Antibody Fv against the DUF7344 domain-containing protein: notes on the binding site

The most distinctive residue of this site is a histidine on a helix of the target, because both antibody chains close in on it. The target is the DUF7344 domain-containing protein from Halobiforma, and the binder is an antibody Fv, a VH paired with a VL. Structures and outcomes alike are computed here; nothing has been confirmed by experiment.

Target sequence: MAPALDGHDDRDDSQDRGSNGADGSTLPVDAVFDVLASSRRRAVIGHFLERSSADEVPIDDLVDAVARADESNRDAVEIDLRHHHLPALADYGIVALEWTNDRVRYRESPAVERCLEVAADSRLEST

Starting binder, VH and VL: VH: EVQLQQSGAEVVRSGASVKLSCTASGFSLTSLAMHWVKQRPEKGLEWIGWISTRGLALYVPKFQGKATMTADTSSNTAYLQLSSLTSEDTAVYYCNALYYDGDKLFDYWGQGTLVTVSA VL: DIVMTQSQKFMSTSVGDRVSITCKASQNVGINVAWYQQKPGQSPKLMIYSASKRYTGVPDRFTGSGSGTDFTLTISNMQSEDLADYFCQQRGGSIWTFGAGTKLELK

Folding the sequences together gives this model.
């Protein structure tokens, strides 16, 4: 990768970028809830958060993972992911669709990840 | 440069079928899905559906049975067939390709095809 | 179906004005909203996607805002070439829908 200009060293001004939410690190609350409202979007993010997952995967791997997770017809899952969920996650900046939409790279969303962690902790407490 | 070239205007009789085409240049349909959009005067834009590179299609329910989307990757052409035409089908029909490359969205539209359904 | 409501069908404006076009979704769509411009005899042209991101080549005077259910397209310093129909579109559901449009007219 070509080196970035080290002269725009915005580490000392990082809050200027983050304060606007324009860099994609802060989602509005409505966006976080929209992401989390879909079990298929949660499964996509969960796949990336697994220790063994690469930060870039073929779309077919996500389709397979989601279809296994919700025990659904693979073609229906593929339609839903390719048309709806992956574009939505890309618009949120949570993923980048690489090249012809055949690969997906995870970009992270701290707010969504934190909410998923809280949901997991709540399940453990309800024995 | 990506371009979507649609077939010419059609005048067709009520009850007949018509098949519209949308030919892509500057990219391959093996790589991108195609959307179709209907526009009637004073009725605005209606999304018809989406067809994947593998021929998997999603239709708005009101268009199921009315519209059939197909693609021929060897000719780089997508098709929209409209059956059992009525006056409600008189409209301009657009093909639209949405394309993500990394963090960027690219949005390409054909020029539209006017379909006029005569009694 | 997610309904997108543009409450004003027409808006009168003058060159140089600041114009705000609103769109309301019938349910939470997050930021999955686009704005299209359409002039007579032309196909729609994408202006804004992801609620606030300008499409390539769109002038800085166009800004999009909102999340959830309430969305706004704002044109600062309106120019004569900006007179057109403007449609919002939601992509938050599996079935995509457009608003009915808002036509900008000269006063």
């Amino acid at each position: 990768m070509a080196p970035a200009l080290d002269g725009h060293d915005d580490r000392d001004d990082s809050q200027d970028r983050g304060s606007n939410g324009a860099d994609g690190s802060t989602l509005p609350v409505d966006a976080v809830f929209d992401v989390l409202a879909s079990s298929r979007r949660r499964a996509v993010i969960g796949h990336f958060l697994e220790r063994s997952s690469a930060d870039e995967v073929p779309i077919d791997d996500l389709v397979d993972a989601v279809a296994r997770a919700d025990e659904s017809n693979r073609d229906a899952v593929e339609i839903d992911l390719r048309h709806h969920h992956l574009p939505a996650l890309a618009d949120y900046g949570i993923v980048a669709l690489e090249w012809t939409n055949d690969r997906v790279r995870y970009r992270e969303s701290p707010a969504v990840e934190r909410c998923l962690e809280v949901a997991a902790d709540s399940r453990l407490e309800s024995t | 440069e990506v371009q979507l070239q649609q077939s010419g205007a059609e005048v067709v009789r009520s009850g007949a079928s018509v098949k519209l085409s949308c030919t892509a240049s500057g990219f391959s349909l093996t790589s991108l899905a195609m959307h179709w959009v209907k526009q009637r005067p004073e009725k605005g834009l209606e999304w018809i559906g989406w067809i994947s590179t593998r021929g998997l299609a999603l239709y708005v329910p009101k268009f199921q049975g009315k519209a059939t989307m197909t693609a021929d990757t060897s000719s780089n052409t997508a098709y929209l067939q409209l059956s059992s035409l009525t006056s409600e089908d008189t409209a301009v029909y657009y093909c639209n390709a949405l394309y993500y490359d990394g963090d960027k969205l690219f949005d390409y539209w054909g020029q539209g095809t006017l379909v006029t359904v005569s009694a | 179906d997610i309904v997108m409501t543009q409450s004003q069908k027409f808006m009168s404006t003058s060159v140089g004005d600041r114009v705000s076009i609103t769109c309301k979704a019938s349910q939470n769509v997050g930021i999955n909203v686009a704005w299209y411009q359409q002039k007579p005899g032309q196909s729609p042209k994408l202006m804004i996607y992801s609620a606030s991101k300008r499409y390539t080549g769109v002038p800085d005077r166009f800004t999009g805002s909102g999340s959830g259910t309430d969305f706004t397209l704002t044109i600062s310093n309106m120019q004569s070439e900006d007179l057109a129909d403007y449609f919002c579109q939601q992509r938050g559901g599996s079935i995509w829908t457009f608003g009915a449009g808002t036509k900008l007219e000269l006063k």

Numbering runs sequentially along each chain. The histidine is target His83. In the starting model, VH Trp47, Trp50 and Leu58 pack against it, as does VL Trp96, while the backbone of VL Ser94 hydrogen-bonds to it. Around it lie acidic target residues (Asp60, Glu78, Asp91), basic ones (Arg74, Arg82, Arg107) and a greasy edge with Leu97 and Trp99. Each step below alters the template, the best design so far, and is judged against it.

Step 1 makes two changes in CDR-H3, VH p.Tyr100Ser and VH p.Asp103Gly. In the template, Tyr100 packs on target Pro87, Ala90 and Leu97 and hydrogen-bonds to target Asp91, while Asp103 forms a salt bridge with target Arg107. Once both changes are in the sequence, affinity is predicted to be lower, so the template stays. Neither new residue is placed with confidence. Serine has no aromatic ring and glycine no charge, which probably costs contacts, but the pair cannot be separated.

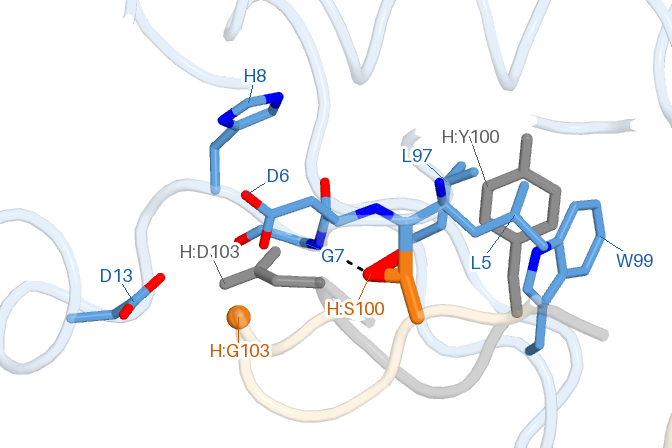
VH p.Tyr100Ser and p.Asp103Gly, with the old side chains in gray, the new in orange and target residues, including Leu97 and Trp99, in blue. Throughout, dashed lines are the polar contacts of just the one model drawn; the text counts only contacts that most of the models share.

Step 2 is VL p.Ile31Val in CDR-L1. Ile31 packs on target Tyr92. The modelled interaction between the target and the Val31 variant is essentially unaffected, and the template stays. Val31 still packs on Tyr92, as might be expected from a slightly smaller side chain of the same greasy kind.

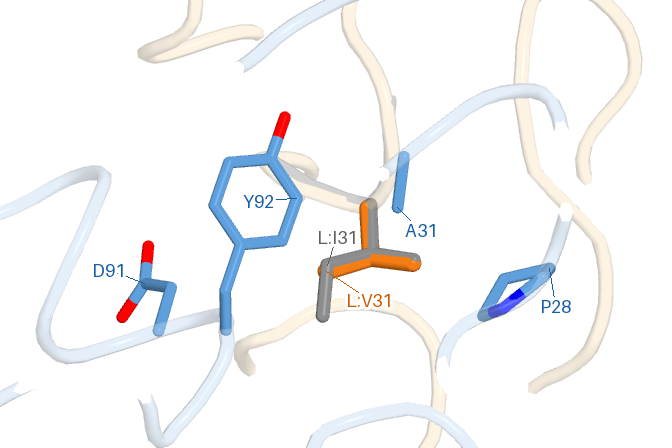
VL p.Ile31Val beside target Pro28, Ala31, Asp91 and Tyr92.

Step 3 is VL p.Ser94Ile in CDR-L3, where the backbone of Ser94 hydrogen-bonds to target His83. When Ile94 is modelled, the complex with the target is destabilized, and the template stays. The backbone bond survives and the new side chain even packs on target His84, so the contacts do not explain the loss. A greasy side chain in place of a small polar one may simply suit this spot poorly.

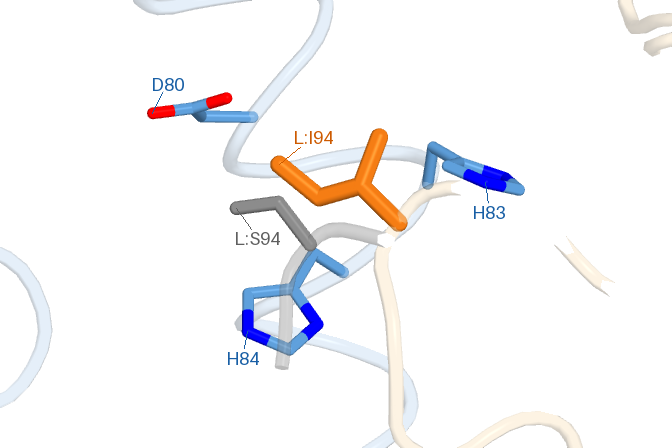
VL p.Ser94Ile beside target Asp80, His83 and His84.

Step 4 pairs two neighbors in CDR-H3, VH p.Asp101Val and VH p.Gly102Asn. Asp101 makes only slight contact with target Leu97; Gly102 shares a backbone-to-backbone hydrogen bond with that same leucine. By the model's reckoning, the double variant is about as good a binder as the template, which is kept. Val101 lies lightly against target Leu97, Glu98 and Thr100, and the backbone of Asn102 now bonds to Glu98. One backbone bond seems to stand in for another, though two opposing effects could also cancel.

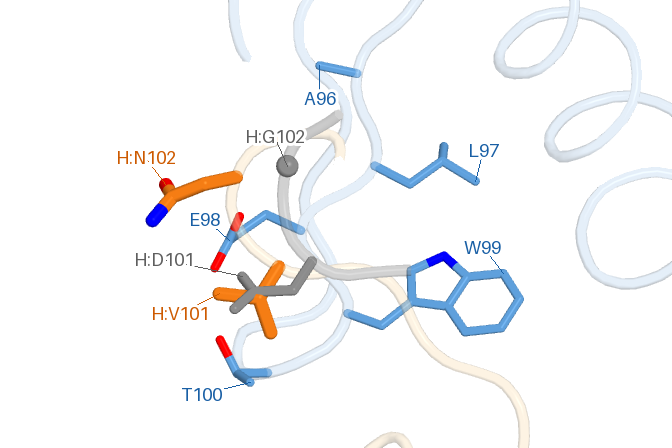
VH p.Asp101Val and p.Gly102Asn beside target Ala96, Leu97, Glu98, Trp99 and Thr100.

Step 5 is VL p.Asn28Asp in CDR-L1. Asn28 lies at the edge of the interface, just within reach of target Asp34. The way I see it, Asp28 is a large predicted loss for binding, and the template stays. The model gives the new side chain no reliable position. The likely reason is charge: a negative residue is brought towards a negative one.

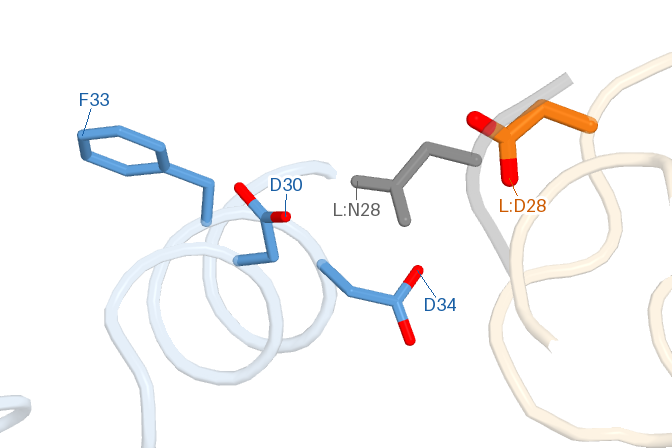
VL p.Asn28Asp beside target Asp30, Phe33 and Asp34.

Step 6 returns to CDR-L1 with VL p.Ile31Leu. In the template, Ile31 packs on target Tyr92. Once Leu31 is in the sequence, affinity is predicted to be higher, and the change is carried forward. Leu31 packs on target Pro28 and Ala31 as well as Tyr92, and its backbone hydrogen-bonds to Tyr92. The wider greasy contact is a plausible source of the gain.

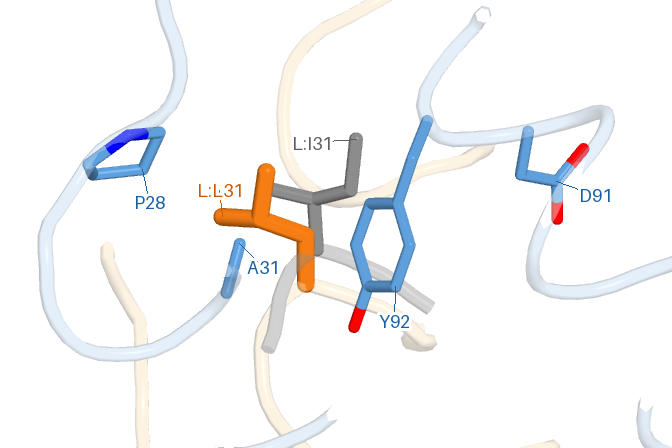
VL p.Ile31Leu beside target Pro28, Ala31, Asp91 and Tyr92.

Step 7 is VL p.Ser50Arg in CDR-L2. Ser50 packs on target Asp91, and its side chain hydrogen-bonds to that residue's backbone. The predicted interaction between the target and the Arg50 variant suffers, and the template stays. On paper the arginine looks attractive, with a salt bridge to Asp91 and packing on Asp91 and Tyr92. Yet the whole pose shifts, perhaps because so large a side chain is hard to fit where serine was.

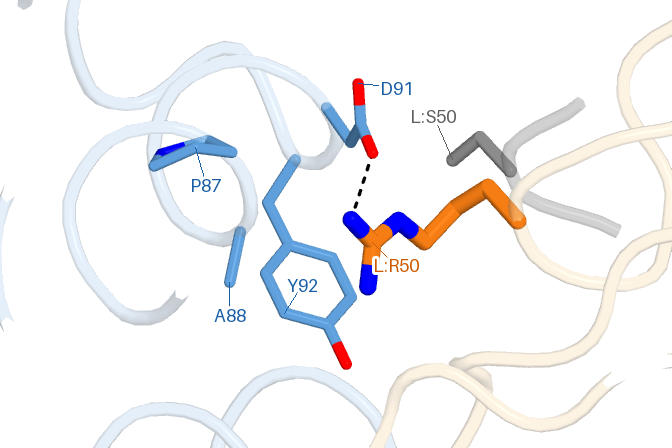
VL p.Ser50Arg beside target Pro87, Ala88, Asp91 and Tyr92.

Step 8 is VH p.Leu56Phe in CDR-H2. Leu56 packs on target Asp75, Glu78 and Ile79. When Phe56 is modelled, the complex with the target is strongly destabilized, and the template stays. The phenylalanine has no dependable placement. Its bulkier, flat ring probably does not fit the space that leucine fills.

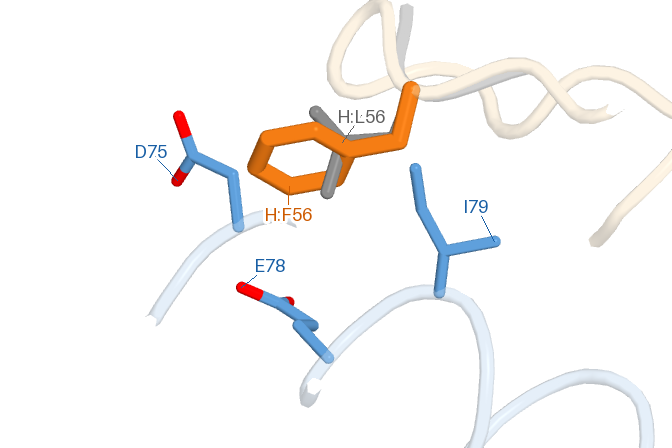
VH p.Leu56Phe beside target Asp75, Glu78 and Ile79.

Step 9 is VL p.Asn32Gln in CDR-L1. In the template, Asn32 hydrogen-bonds to target Asp34 and Tyr92. By the model's reckoning, the Gln32 variant is a stronger binder than the template, and the change is carried forward beside Leu31. Gln32 gives up those hydrogen bonds and packs on target Ala88 and Tyr92. Elsewhere, VH Ser31 now packs on target Thr100 and VH Tyr100 on target Asp91. The longer side chain, still polar, may cover more of the helix.

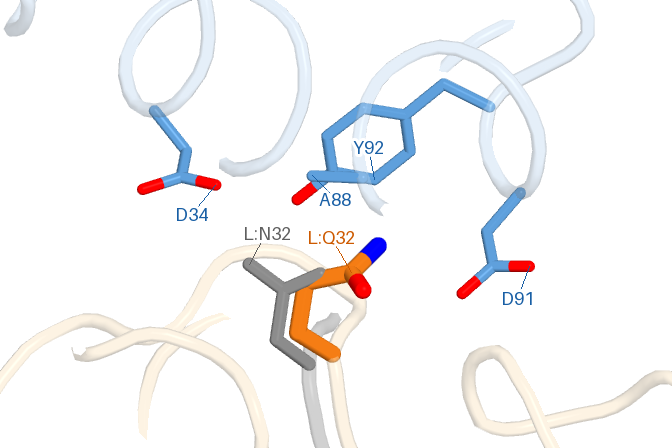
VL p.Asn32Gln beside target Asp34, Ala88, Asp91 and Tyr92.

Step 10 joins VH p.Arg54Lys in CDR-H2 with VL p.Gly92Ile in CDR-L3. Arg54 packs on target Glu78 and forms a salt bridge with it, despite lying near the like charge of target Arg74. The backbone of Gly92 hydrogen-bonds to target His84. The way I see it, the pair is a large predicted loss for binding, and the template stays. Lys54 bridges to target Asp102 instead and sits near Arg82, while Ile92 keeps its backbone bond. The pose shifts, and VL Leu31 loses its packing on Pro28 and its bond to Tyr92. Losing the Glu78 salt bridge may contribute, but the blame cannot be divided.

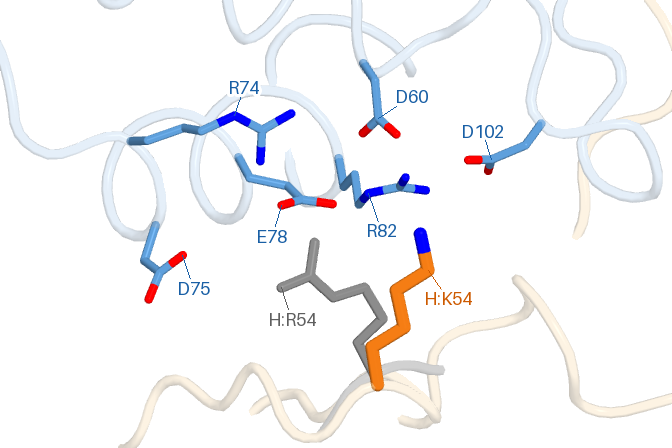
VH p.Arg54Lys beside target Asp60, Arg74, Asp75, Glu78, Arg82 and Asp102.

Step 11 combines VH p.Ala33Gly in CDR-H1 with VL p.Leu31Ile in CDR-L1, the latter restoring the starting residue. Ala33 has no steady contact with the target; Leu31 packs on target Pro28, Ala31 and Tyr92, with a backbone bond to Tyr92. Once both changes are in the sequence, affinity is predicted to be higher, and both are carried forward. Ile31 keeps Tyr92 but drops Pro28 and Ala31, and Gly33 still touches nothing steadily. The pose shifts, bringing hydrogen bonds from VL Asn28 to target Asp34 and from VL Gln32 and Ser50 to Asp91. Those polar links may outweigh the lost packing; which change brings them is unresolved.

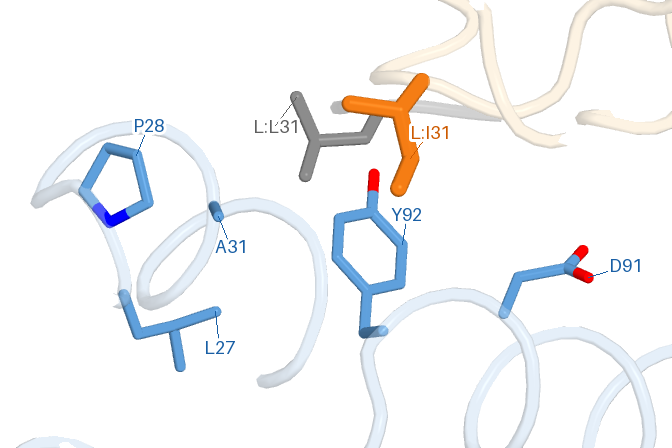
VL p.Leu31Ile beside target Leu27, Pro28, Ala31, Asp91 and Tyr92.

Step 12 is VH p.Gly102Leu in CDR-H3, at the residue whose backbone pairs with that of target Leu97. The predicted interaction between the target and the Leu102 variant is essentially unaffected, and the template stays. The backbone pairing holds, and the leucine packs on target Glu98. That greasy side chain against a charged one probably adds little.

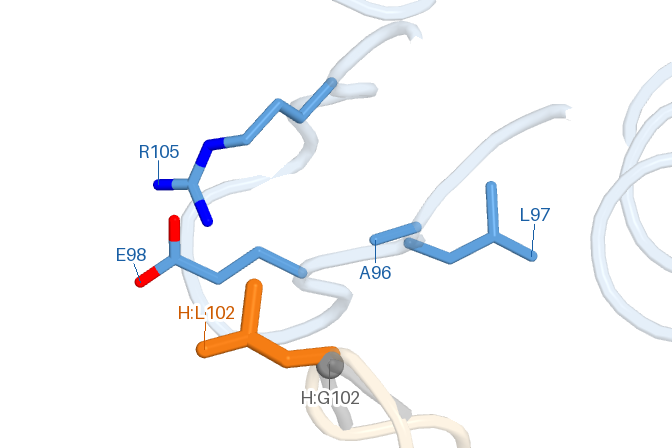
VH p.Gly102Leu beside target Ala96, Leu97, Glu98 and Arg105.

Step 13 is VL p.Gly30Glu in CDR-L1. Gly30 only grazes target Asp34 and Tyr92. When Glu30 is modelled, the complex with the target is destabilized, and the template stays. Glu30 gains a salt bridge with target Arg41 and a hydrogen bond to Tyr92, but it also presses against Asp34, where like charges should repel. The pose shifts, and VL Gln32 loses its packing on Tyr92.

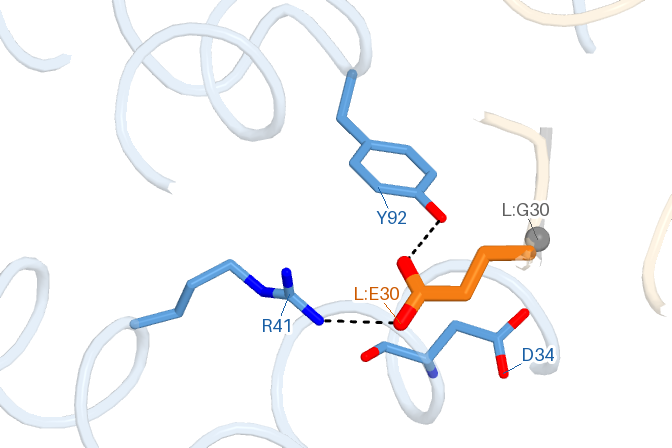
VL p.Gly30Glu beside target Asp34, Arg41 and Tyr92.

Step 14 is VH p.Leu32Ala in CDR-H1. Leu32 has little more than a passing contact with target Arg82. By the model's reckoning, the Ala32 variant is about as good a binder as the template, which is kept. Ala32 packs on target Trp99 in a shifted pose, and VH Tyr100 loses its packing on target Asp91. A side chain that contributes little is probably cheap to trim.

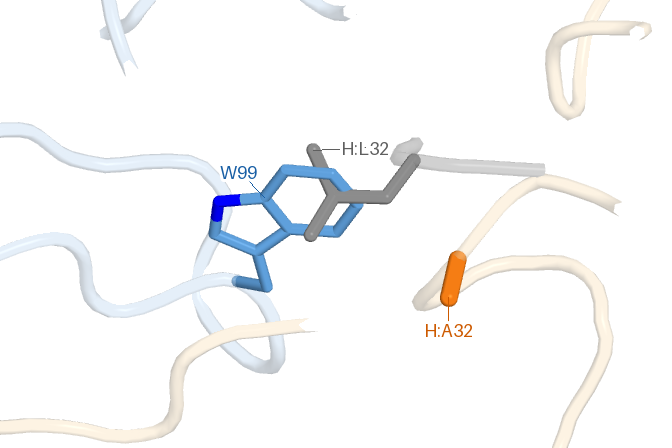
VH p.Leu32Ala beside target Trp99, with the old binder laid onto the new pose.

Step 15 is VL p.Gln32Trp in CDR-L1. Gln32 packs on target Ala88 and Tyr92 and hydrogen-bonds to Asp91. The way I see it, Trp32 is a large predicted loss for binding, and the template stays. Trp32 touches more of the target, packing on Asp34, Ala88, Asp91 and Tyr92, and its side chain bonds to the backbone of Ala88. The contacts alone do not account for so large a drop; the bulk of the tryptophan may be the problem.

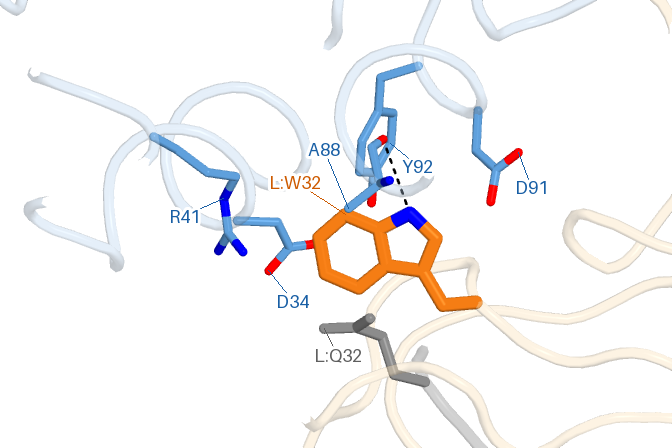
VL p.Gln32Trp beside target Asp34, Arg41, Ala88, Asp91 and Tyr92.

Step 16 is VH p.Ser28Asp in CDR-H1. Ser28 brushes target Trp99. Once Asp28 is in the sequence, affinity is predicted to be practically unchanged, and the template stays. Asp28 has no steady contact with the target, which fits a position at the margin of the interface.

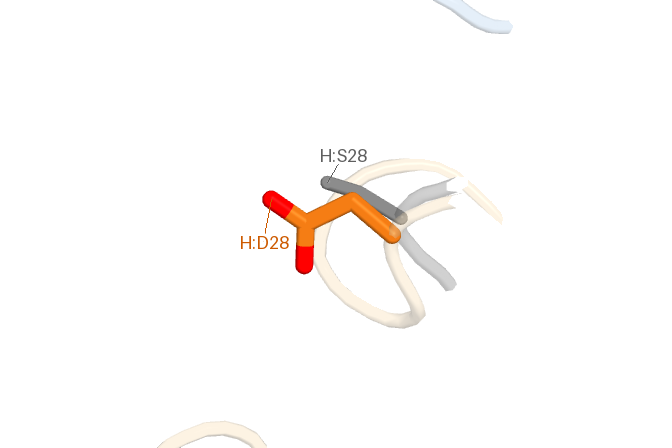
VH p.Ser28Asp, with no target residue close enough to be drawn.

The best design overall is therefore the template from step 11. It differs from the start by VH p.Ala33Gly and VL p.Asn32Gln, with isoleucine back at VL 31, and it is predicted to bind far better than the start.

Best design, VH and VL: VH: EVQLQQSGAEVVRSGASVKLSCTASGFSLTSLGMHWVKQRPEKGLEWIGWISTRGLALYVPKFQGKATMTADTSSNTAYLQLSSLTSEDTAVYYCNALYYDGDKLFDYWGQGTLVTVSA VL: DIVMTQSQKFMSTSVGDRVSITCKASQNVGIQVAWYQQKPGQSPKLMIYSASKRYTGVPDRFTGSGSGTDFTLTISNMQSEDLADYFCQQRGGSIWTFGAGTKLELK

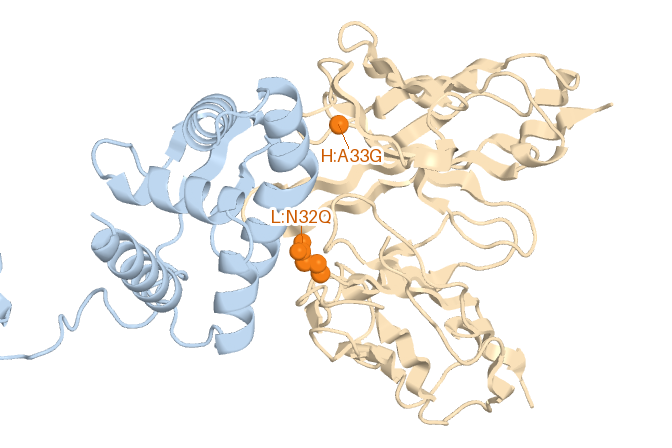
The whole final complex, with the target in pale blue, the binder in pale orange and the side chains that differ from the start as orange spheres.

What this target wants, as far as the predictions go, is a greasy and aromatic core flanked by well-placed polar groups. Around target His83, the model relies on VH Trp47, Trp50 and Leu58 and on VL Trp96, none of them varied here. At VH 56, the predictions favor leucine over phenylalanine against target Asp75, Glu78 and Ile79. In CDR-H3, Tyr100 and Asp103 look worth keeping for Leu97, Asp91 and Arg107, though they were only changed together. VH Arg54 suits the acidic Glu78 and Asp60, but its replacement was also tested only in a pair. VH 102 tolerates glycine or leucine, since its backbone does the work.

On the light chain, position 31 wants a greasy side chain against target Tyr92; whether leucine or isoleucine is better seems to depend on the surrounding sequence. Position 32 favors glutamine, longer than asparagine and far less bulky than tryptophan. Small polar serines are preferred at 50 and 94. Above all, the predictions advise against adding negative charge near target Asp34, as the aspartate at VL 28 and the glutamate at VL 30 both suggest. They also caution that a new salt bridge or extra packing does not guarantee a better complex when the pose has to move to make it.